Side-chain replacements in a minibinder against a Eubacteriales recombinase

The site on this Eubacteriales recombinase poses a problem of mixed chemistry. Its helices expose leucine, valine, methionine and tyrosine side chains alongside glutamates and lysines, with loops bordering them. A binder has to cover the nonpolar surface without cutting charged groups off from water and leaving them unpaired.

The target sequence, which may be a single domain of the protein, is: MKKQKSILQNQSKKQCYLCMVLYGDYSYKYVEDHHIFFGTSNRKNSEKHGFKVNLCLGHHRESNEAVHNNRETDLLLKKMCQEEYEKTHTRQEFVQIIGKSYLGGEFVRT

The starting minibinder, 86 residues long, is: GRRRIRALAREMLALLLRSRRYSRRTARALRRIARKYRLTETEYLVLKMALSRILRAAARAGKPASPREARRFYNFIVNFMEFMEQ

In silico complex, binder last:
Amino acid sequence: MKKQKSILQNQSKKQCYLCMVLYGDYSYKYVEDHHIFFGTSNRKNSEKHGFKVNLCLGHHRESNEAVHNNRETDLLLKKMCQEEYEKTHTRQEFVQIIGKSYLGGEFVRT
Amino acid sequence: GRRRIRALAREMLALLLRSRRYSRRTARALRRIARKYRLTETEYLVLKMALSRILRAAARAGKPASPREARRFYNFIVNFMEFMEQ
Repeated sequence: MKKQKSILQNQSKKQCYLCMVLYGDYSYKYVEDHHIFFGTSNRKNSEKHGFKVNLCLGHHRESNEAVHNNRETDLLLKKMCQEEYEKTHTRQEFVQIIGKSYLGGEFVRT
Repeated sequence: GRRRIRALAREMLALLLRSRRYSRRTARALRRIARKYRLTETEYLVLKMALSRILRAAARAGKPASPREARRFYNFIVNFMEFMEQ
């Protein structure tokens, strides 16, 4: 399967997406490819639609803040990805791909 | 724009400095800021994570955030919001 480009970052730069977002840290470091939506179908959909980012070991799997160890971190990535997709697509299109929406919480976005 | 981002960062800094812990009052103030500046859900979540992390650390230490921590918090908000608006 041909690797699709991430909609969130240029993955050829070995930068951790969450280091950039949370700490303003744009340094190059060892990173792993993380597919944002889990499950057999949604992992394929994540690759097909570019719902993926580079993460350092600390943000991927080796700390309390890592996506695999922290629900809040996981939800942040899912919300960021959906927001980016919806700049050029509808929420209905996103729900068709992933099966649910991660946006539409308690605060008003007006 | 950059002026809006700086205004947001100043309000967030003021909230940090007047809070001793991440309380319900602090959370309500953060939600008001989020509405005022029309933050996306993602922006709100990141600012909440950053504010709560600092205030919980300050509560554990029994003292308010230092001037250096406050300055880093302000700069983080500016950098993060610029990242999100690019």

All structures and binding effects here are computed rather than measured, so they may be mistaken. Each step is made on the parent, meaning the best design so far, and is compared with it. Replacements are always in the binder.

Step 1 is Thr42Ser/Tyr44Ala, and the calculation strongly favors it. Both positions are in the binder's third helix. Thr42 rests against target Met80 and hydrogen bonds to target Glu83 through both backbone and side chain. Ser42 keeps all of this and also touches target Lys79. Ala44 still meets target Phe107, as the tyrosine does, and binder Lys48 gains a salt bridge to target Glu72. The smaller side chains may let the helix settle more closely, though neither replacement can be credited alone. This variant becomes the parent.

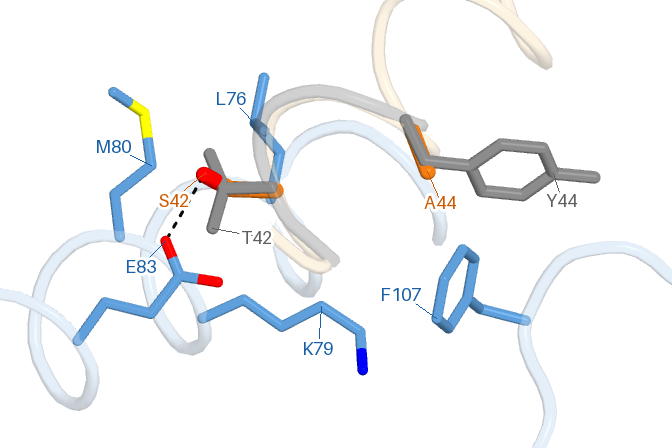
Thr42Ser/Tyr44Ala near target Lys79, Met80, Glu83 and Phe107, with old side chains in gray, new ones in orange and target residues in blue. Each close-up shows one of several predicted models, with close polar atoms joined by dashes; a bond that most other predictions lack is treated as absent in the text.

Step 2, Val46Leu, leaves predicted affinity about where it was. Either side chain reaches from the third helix to target Leu22 and Leu76. This nonpolar spot seems to have room for an extra carbon, but leucine finds no new partner. The parent keeps Val46.

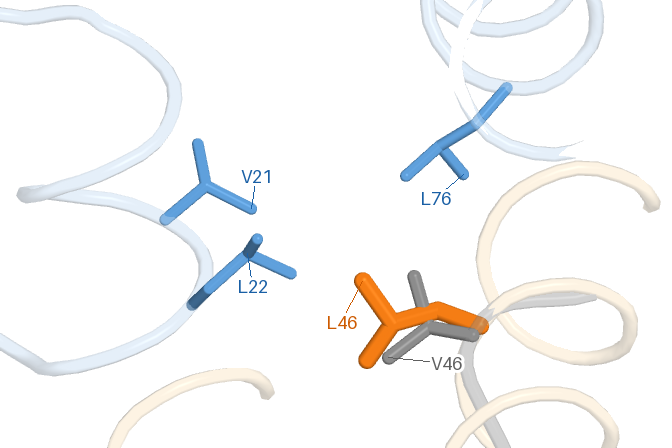
Val46Leu beside target Val21, Leu22 and Leu76.

In step 3, Ala27Glu has essentially no predicted effect. Ala27, in the binder's second helix, only grazes target Val108 and Thr110, and the glutamate makes no lasting contact. A charge at this edge can probably stay in water. It is not carried forward.

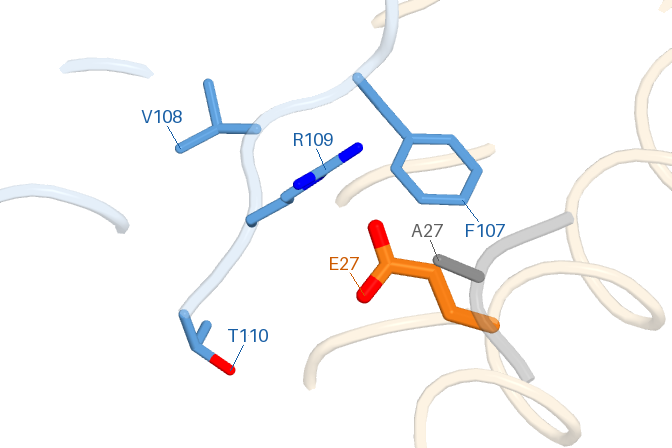
Ala27Glu with target Phe107, Val108, Arg109 and Thr110.

Step 4 combines Leu45Trp/Phe80Ile, and the calculation is indifferent to the pair. Binder Leu45, in the third helix, lies against target Leu75, Leu76 and Lys79. Tryptophan keeps those partners, adds target Glu72 and Phe107, and hydrogen bonds to the Glu72 backbone. In the fourth helix, binder position 80 trades target Val21 for Leu22, while binder Phe76 and Phe83 pick up target Tyr23 and Tyr17, respectively. The added contacts bring no net gain, although the two replacements could be offsetting each other. Neither is kept.

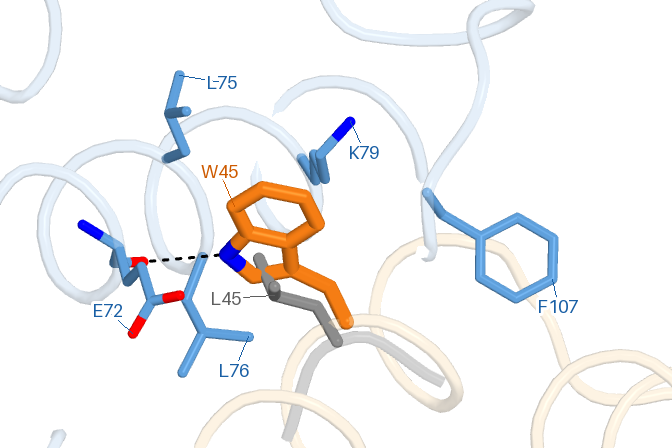
Leu45Trp among target Glu72, Leu75, Leu76, Lys79 and Phe107.

Step 5 is Ser42Glu, and the predicted effect is large and negative. The parent's serine fits against target Lys79 and Met80 while hydrogen bonding to target Glu83. The variant cannot be placed reliably on the target, so there are no new contacts to inspect. A reasonable inference is that glutamate is too long for this spot and brings its negative charge up against that of Glu83. Ser42 stays.

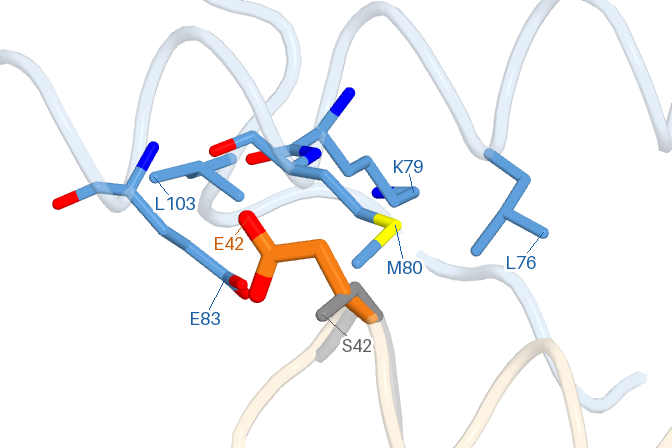
Ser42Glu overlaid on the parent's pose, with target Leu76, Lys79, Met80, Glu83 and Leu103.

With Phe76Arg in step 6, the design is predicted to bind more tightly. The phenylalanine, in the binder's fourth helix, leans on target Leu22. Arginine instead hydrogen bonds to the Leu22 backbone and lies against target Tyr23, and binder Arg53 gains a hydrogen bond to that same tyrosine. A long side chain with a hydrogen-bonding tip plausibly suits a place where an aromatic ring adjoins an available backbone carbonyl. Arg76 goes into the parent.

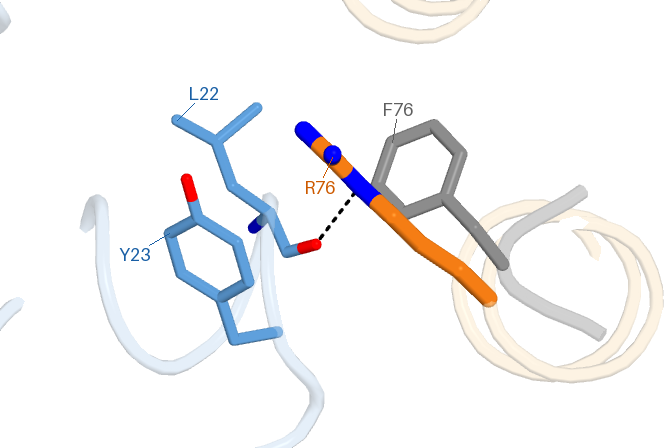
Phe76Arg next to target Leu22 and Tyr23.

Step 7, Ala27Leu, is neither favored nor disfavored. The alanine brushes target Val108, Arg109 and Thr110, whereas leucine settles on nothing. Elsewhere, binder Phe83 gains contact with target Tyr17. Since an acid and a larger hydrophobe both make little difference, position 27 seems to contribute little, and it remains alanine.

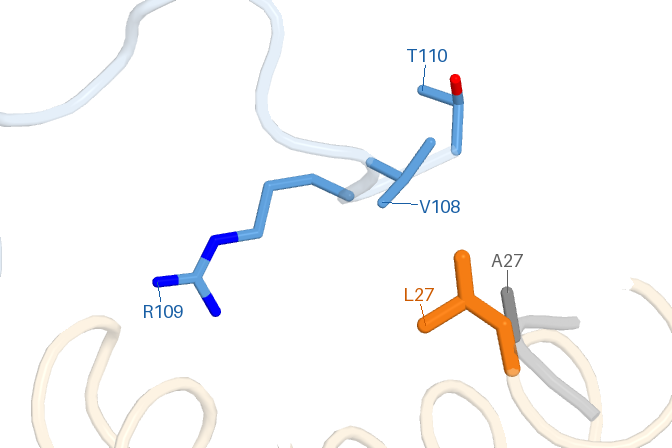
Ala27Leu with target Val108, Arg109 and Thr110.

For Arg24Asn in step 8, predicted affinity is about the same as the parent's. Arg24, in the second helix, touches target Thr110 at the end of the target chain. Asparagine keeps that contact and adds a hydrogen bond, while binder Leu45 loses touch with target Lys79. A hydrogen bond to a presumably exposed, mobile chain end may be worth little more than one to water. The parent is unchanged.

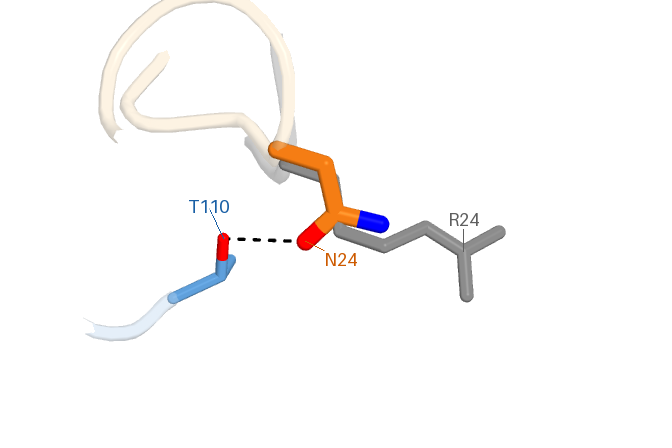
Arg24Asn beside target Thr110.

Step 9 pairs Arg24Lys/Arg53His, with a neutral predicted effect. Lys24 meets target Thr110 just as arginine does. The bigger change is in the third helix, where Arg53 has a hydrogen bond to target Tyr23 and a salt bridge to target Glu65, and the shorter histidine holds neither. These interactions look useful but appear dispensable, perhaps because water competes well for them. Both arginines stay in the parent.

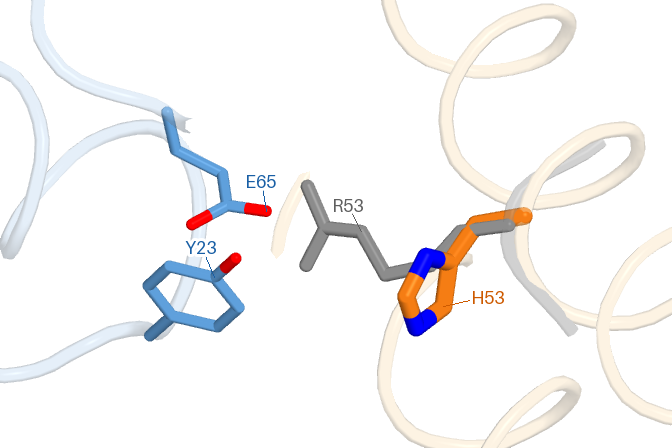
Arg53His with target Tyr23 and Glu65.

Step 10 makes Leu45Glu, and predicted affinity is lower. Of the leucine's partners on the target, Leu75, Leu76 and Lys79, glutamate retains only Leu76, and its charge sits close to target Glu72. The salt bridge from binder Lys48 to Glu72 disappears as well. Binder Arg31 gains contact with target Phe107 and binder Thr40 a hydrogen bond to target Glu83, which evidently do not compensate. Given that tryptophan is tolerated in step 4, the likely trouble is charge repulsion and lost nonpolar cover. Leu45 is retained.

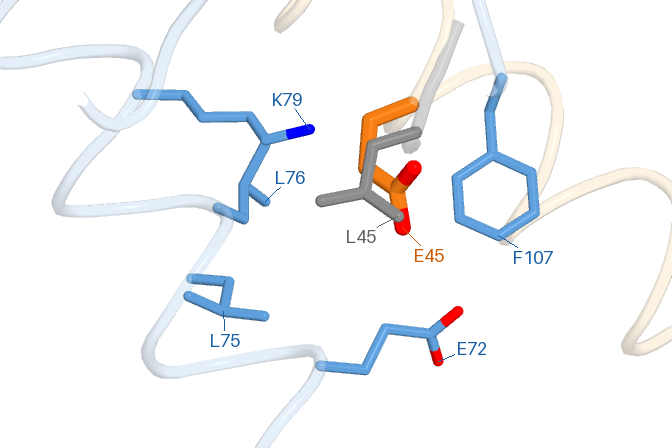
Leu45Glu among target Glu72, Leu75, Leu76, Lys79 and Phe107.

In step 11, Arg24Ala makes no appreciable difference to the prediction. Alanine gives up the contact with target Thr110, which supports the view that this contact matters little. Binder Arg76 also loses its hydrogen bond to the target Leu22 backbone, so that bond alone may not explain the gain in step 6. The parent stays as it is.

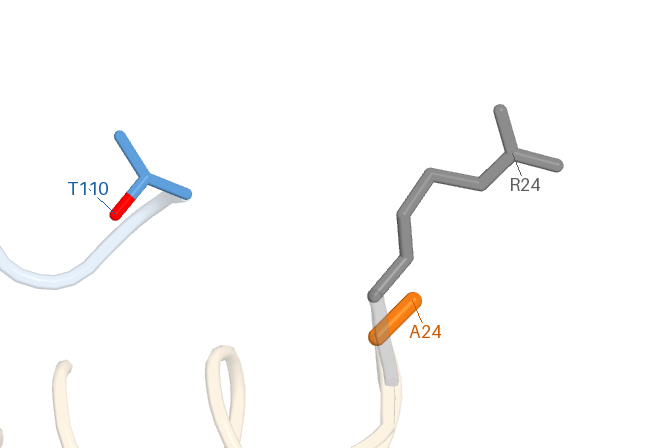
Arg24Ala with target Thr110.

Step 12 is Lys48Tyr, which is predicted to bind much more weakly. Lys48, in the third helix, forms the salt bridge with target Glu72, and tyrosine finds no stable partner in its place. The whole binder shifts: its Tyr22 comes against target Glu72 and Leu75, its Arg76 leaves target Tyr23, and its Phe80 and Phe83 both leave target Val21. This suggests that the charge pair helps hold the binder in register, although the bulk of the ring may contribute too. The parent keeps Lys48.

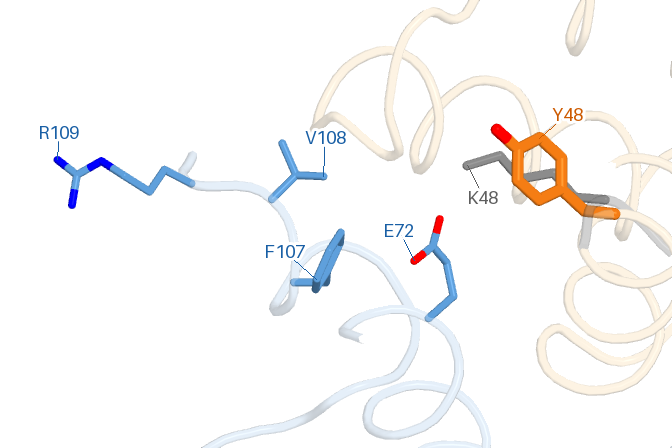
Lys48Tyr with target Glu72, Phe107, Val108 and Arg109.

Step 13, Arg31Val/Met49Asn, is strongly disfavored by the calculation. In the second helix, Val31 still touches target Val108 but cannot make the arginine's hydrogen bond to its backbone. In the third, Met49 lies across target Glu72 and Leu76, whereas the shorter, polar asparagine scarcely reaches Glu72. Binder Leu45 also loses target Leu75, and binder Arg76 loses its bond to the target Leu22 backbone. Poorer cover of the target's leucines is a plausible cause, but the two replacements cannot be separated. Both are dropped.

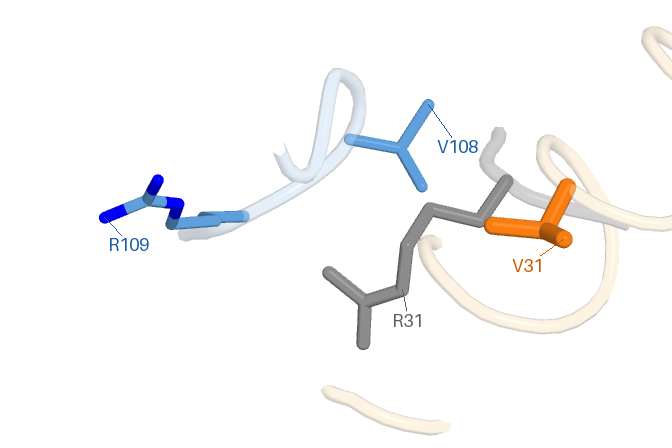
Arg31Val beside target Val108 and Arg109.

In step 14 the replacement is Phe80Met, and the predicted effect is positive. The phenylalanine in the fourth helix contacts target Val21, and the methionine contacts target Leu22 instead. Binder Phe83 gains target Tyr17 and Met20, while binder Val46 gives up Leu22. A flexible, unbranched side chain may fit here in a way that lets the nearby Phe83 ring seat more fully. The variant becomes the parent, so binder and target now each have a Met80.

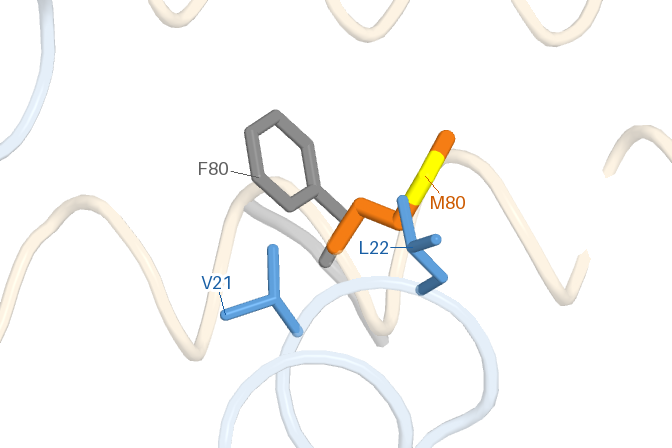
Phe80Met next to target Val21 and Leu22.

Step 15, Met80Leu in the binder, lowers predicted affinity. Both side chains touch target Leu22, so the contacts do not explain the difference. Leucine's branched shape may fit less well, and simply reaching Leu22 with a hydrophobe is apparently not enough. The methionine stays.

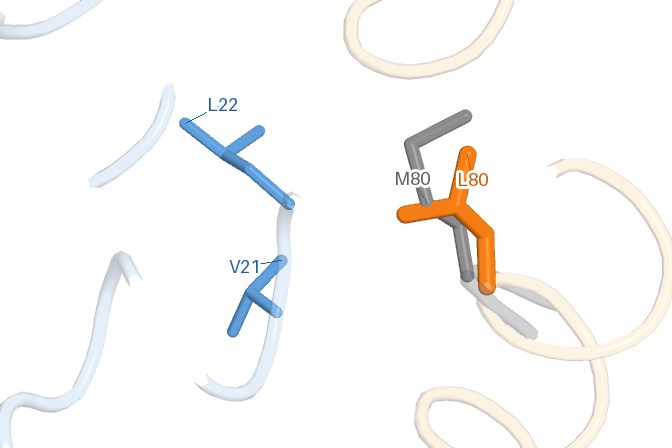
Binder Met80Leu next to target Val21 and Leu22.

Step 16 joins Arg76His/Gln86Phe, and the variant is predicted to bind more weakly. His76 preserves the hydrogen bond to the target Leu22 backbone and the contact with target Tyr23, and also rests on Leu22. Gln86, at the binder's C-terminus, skims target Tyr26 and Lys87, while phenylalanine there has no consistent partner. The contacts offer no clear cause. Losing the arginine's charge or leaving an aromatic ring exposed could be responsible, and neither replacement is kept.

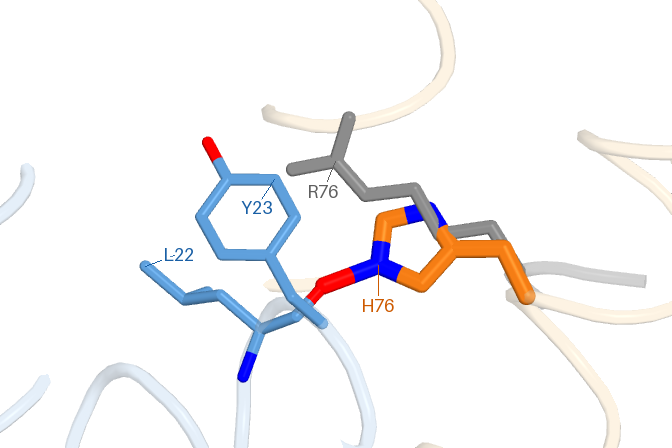
Arg76His beside target Leu22 and Tyr23.

With Ser23Asn/Leu30Phe in step 17, predicted binding is essentially unchanged. Ser23, in a binder loop, is in marginal contact with target Thr110, and Leu30, in the second helix, sits against target Val108. Neither new residue maintains a contact, which again suggests that this edge of the interface is forgiving. The parent stands.

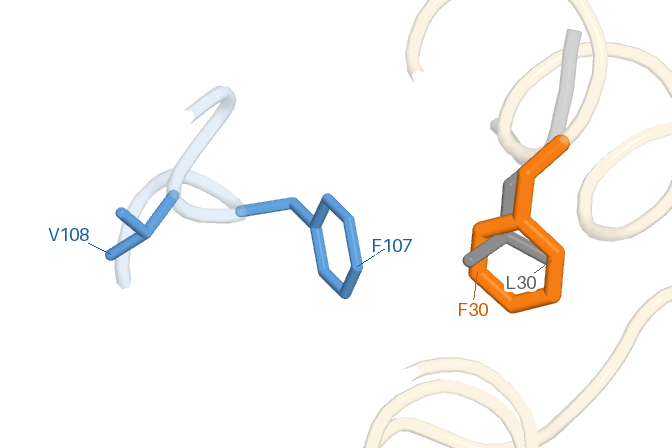
Leu30Phe with target Phe107 and Val108.

The best design overall is the one from step 14, which carries Thr42Ser/Tyr44Ala/Phe76Arg/Phe80Met and is predicted to bind much more tightly than the start. Its sequence is: GRRRIRALAREMLALLLRSRRYSRRTARALRRIARKYRLTESEALVLKMALSRILRAAARAGKPASPREARRFYNRIVNMMEFMEQ

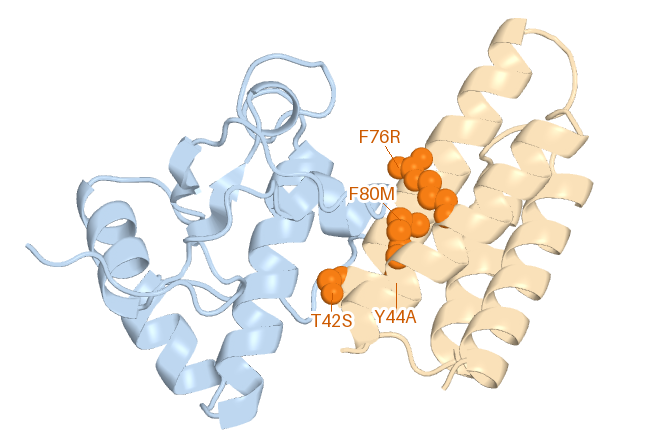
The whole final complex, with the target in pale blue, the binder in pale orange and the side chains that differ from the start as orange spheres.

The predictions favor an interface carried by the binder's third and fourth helices. In the third, they favor small side chains at positions 42 and 44, tested as a pair, with Ser42 hydrogen bonding to target Glu83. Nonpolar residues at binder positions 45, 46 and 49 cover the patch around target Leu76, and a positive charge at 48 pairs with target Glu72. Binder Glu41 makes another salt bridge, to target Lys79, though no step tests it. In the fourth helix, the calculation prefers arginine at 76 and methionine at 80, by target Leu22 and Tyr23. Binder Phe83 covers target Tyr17, Met20, Val21 and Tyr26, and binder Met84 meets target Met80, but these two are also untested.

The predictions argue against glutamate at binder position 42 or 45, where it would face a target acid, and against trading Lys48 for an aromatic residue. They also disfavor leucine in place of binder Met80, the combined loss of Arg31 and Met49, and Arg76His/Gln86Phe. Binder positions 23, 24, 27 and 30, near the target's C-terminal tail, accept the replacements tried with little predicted cost or benefit, as does position 53.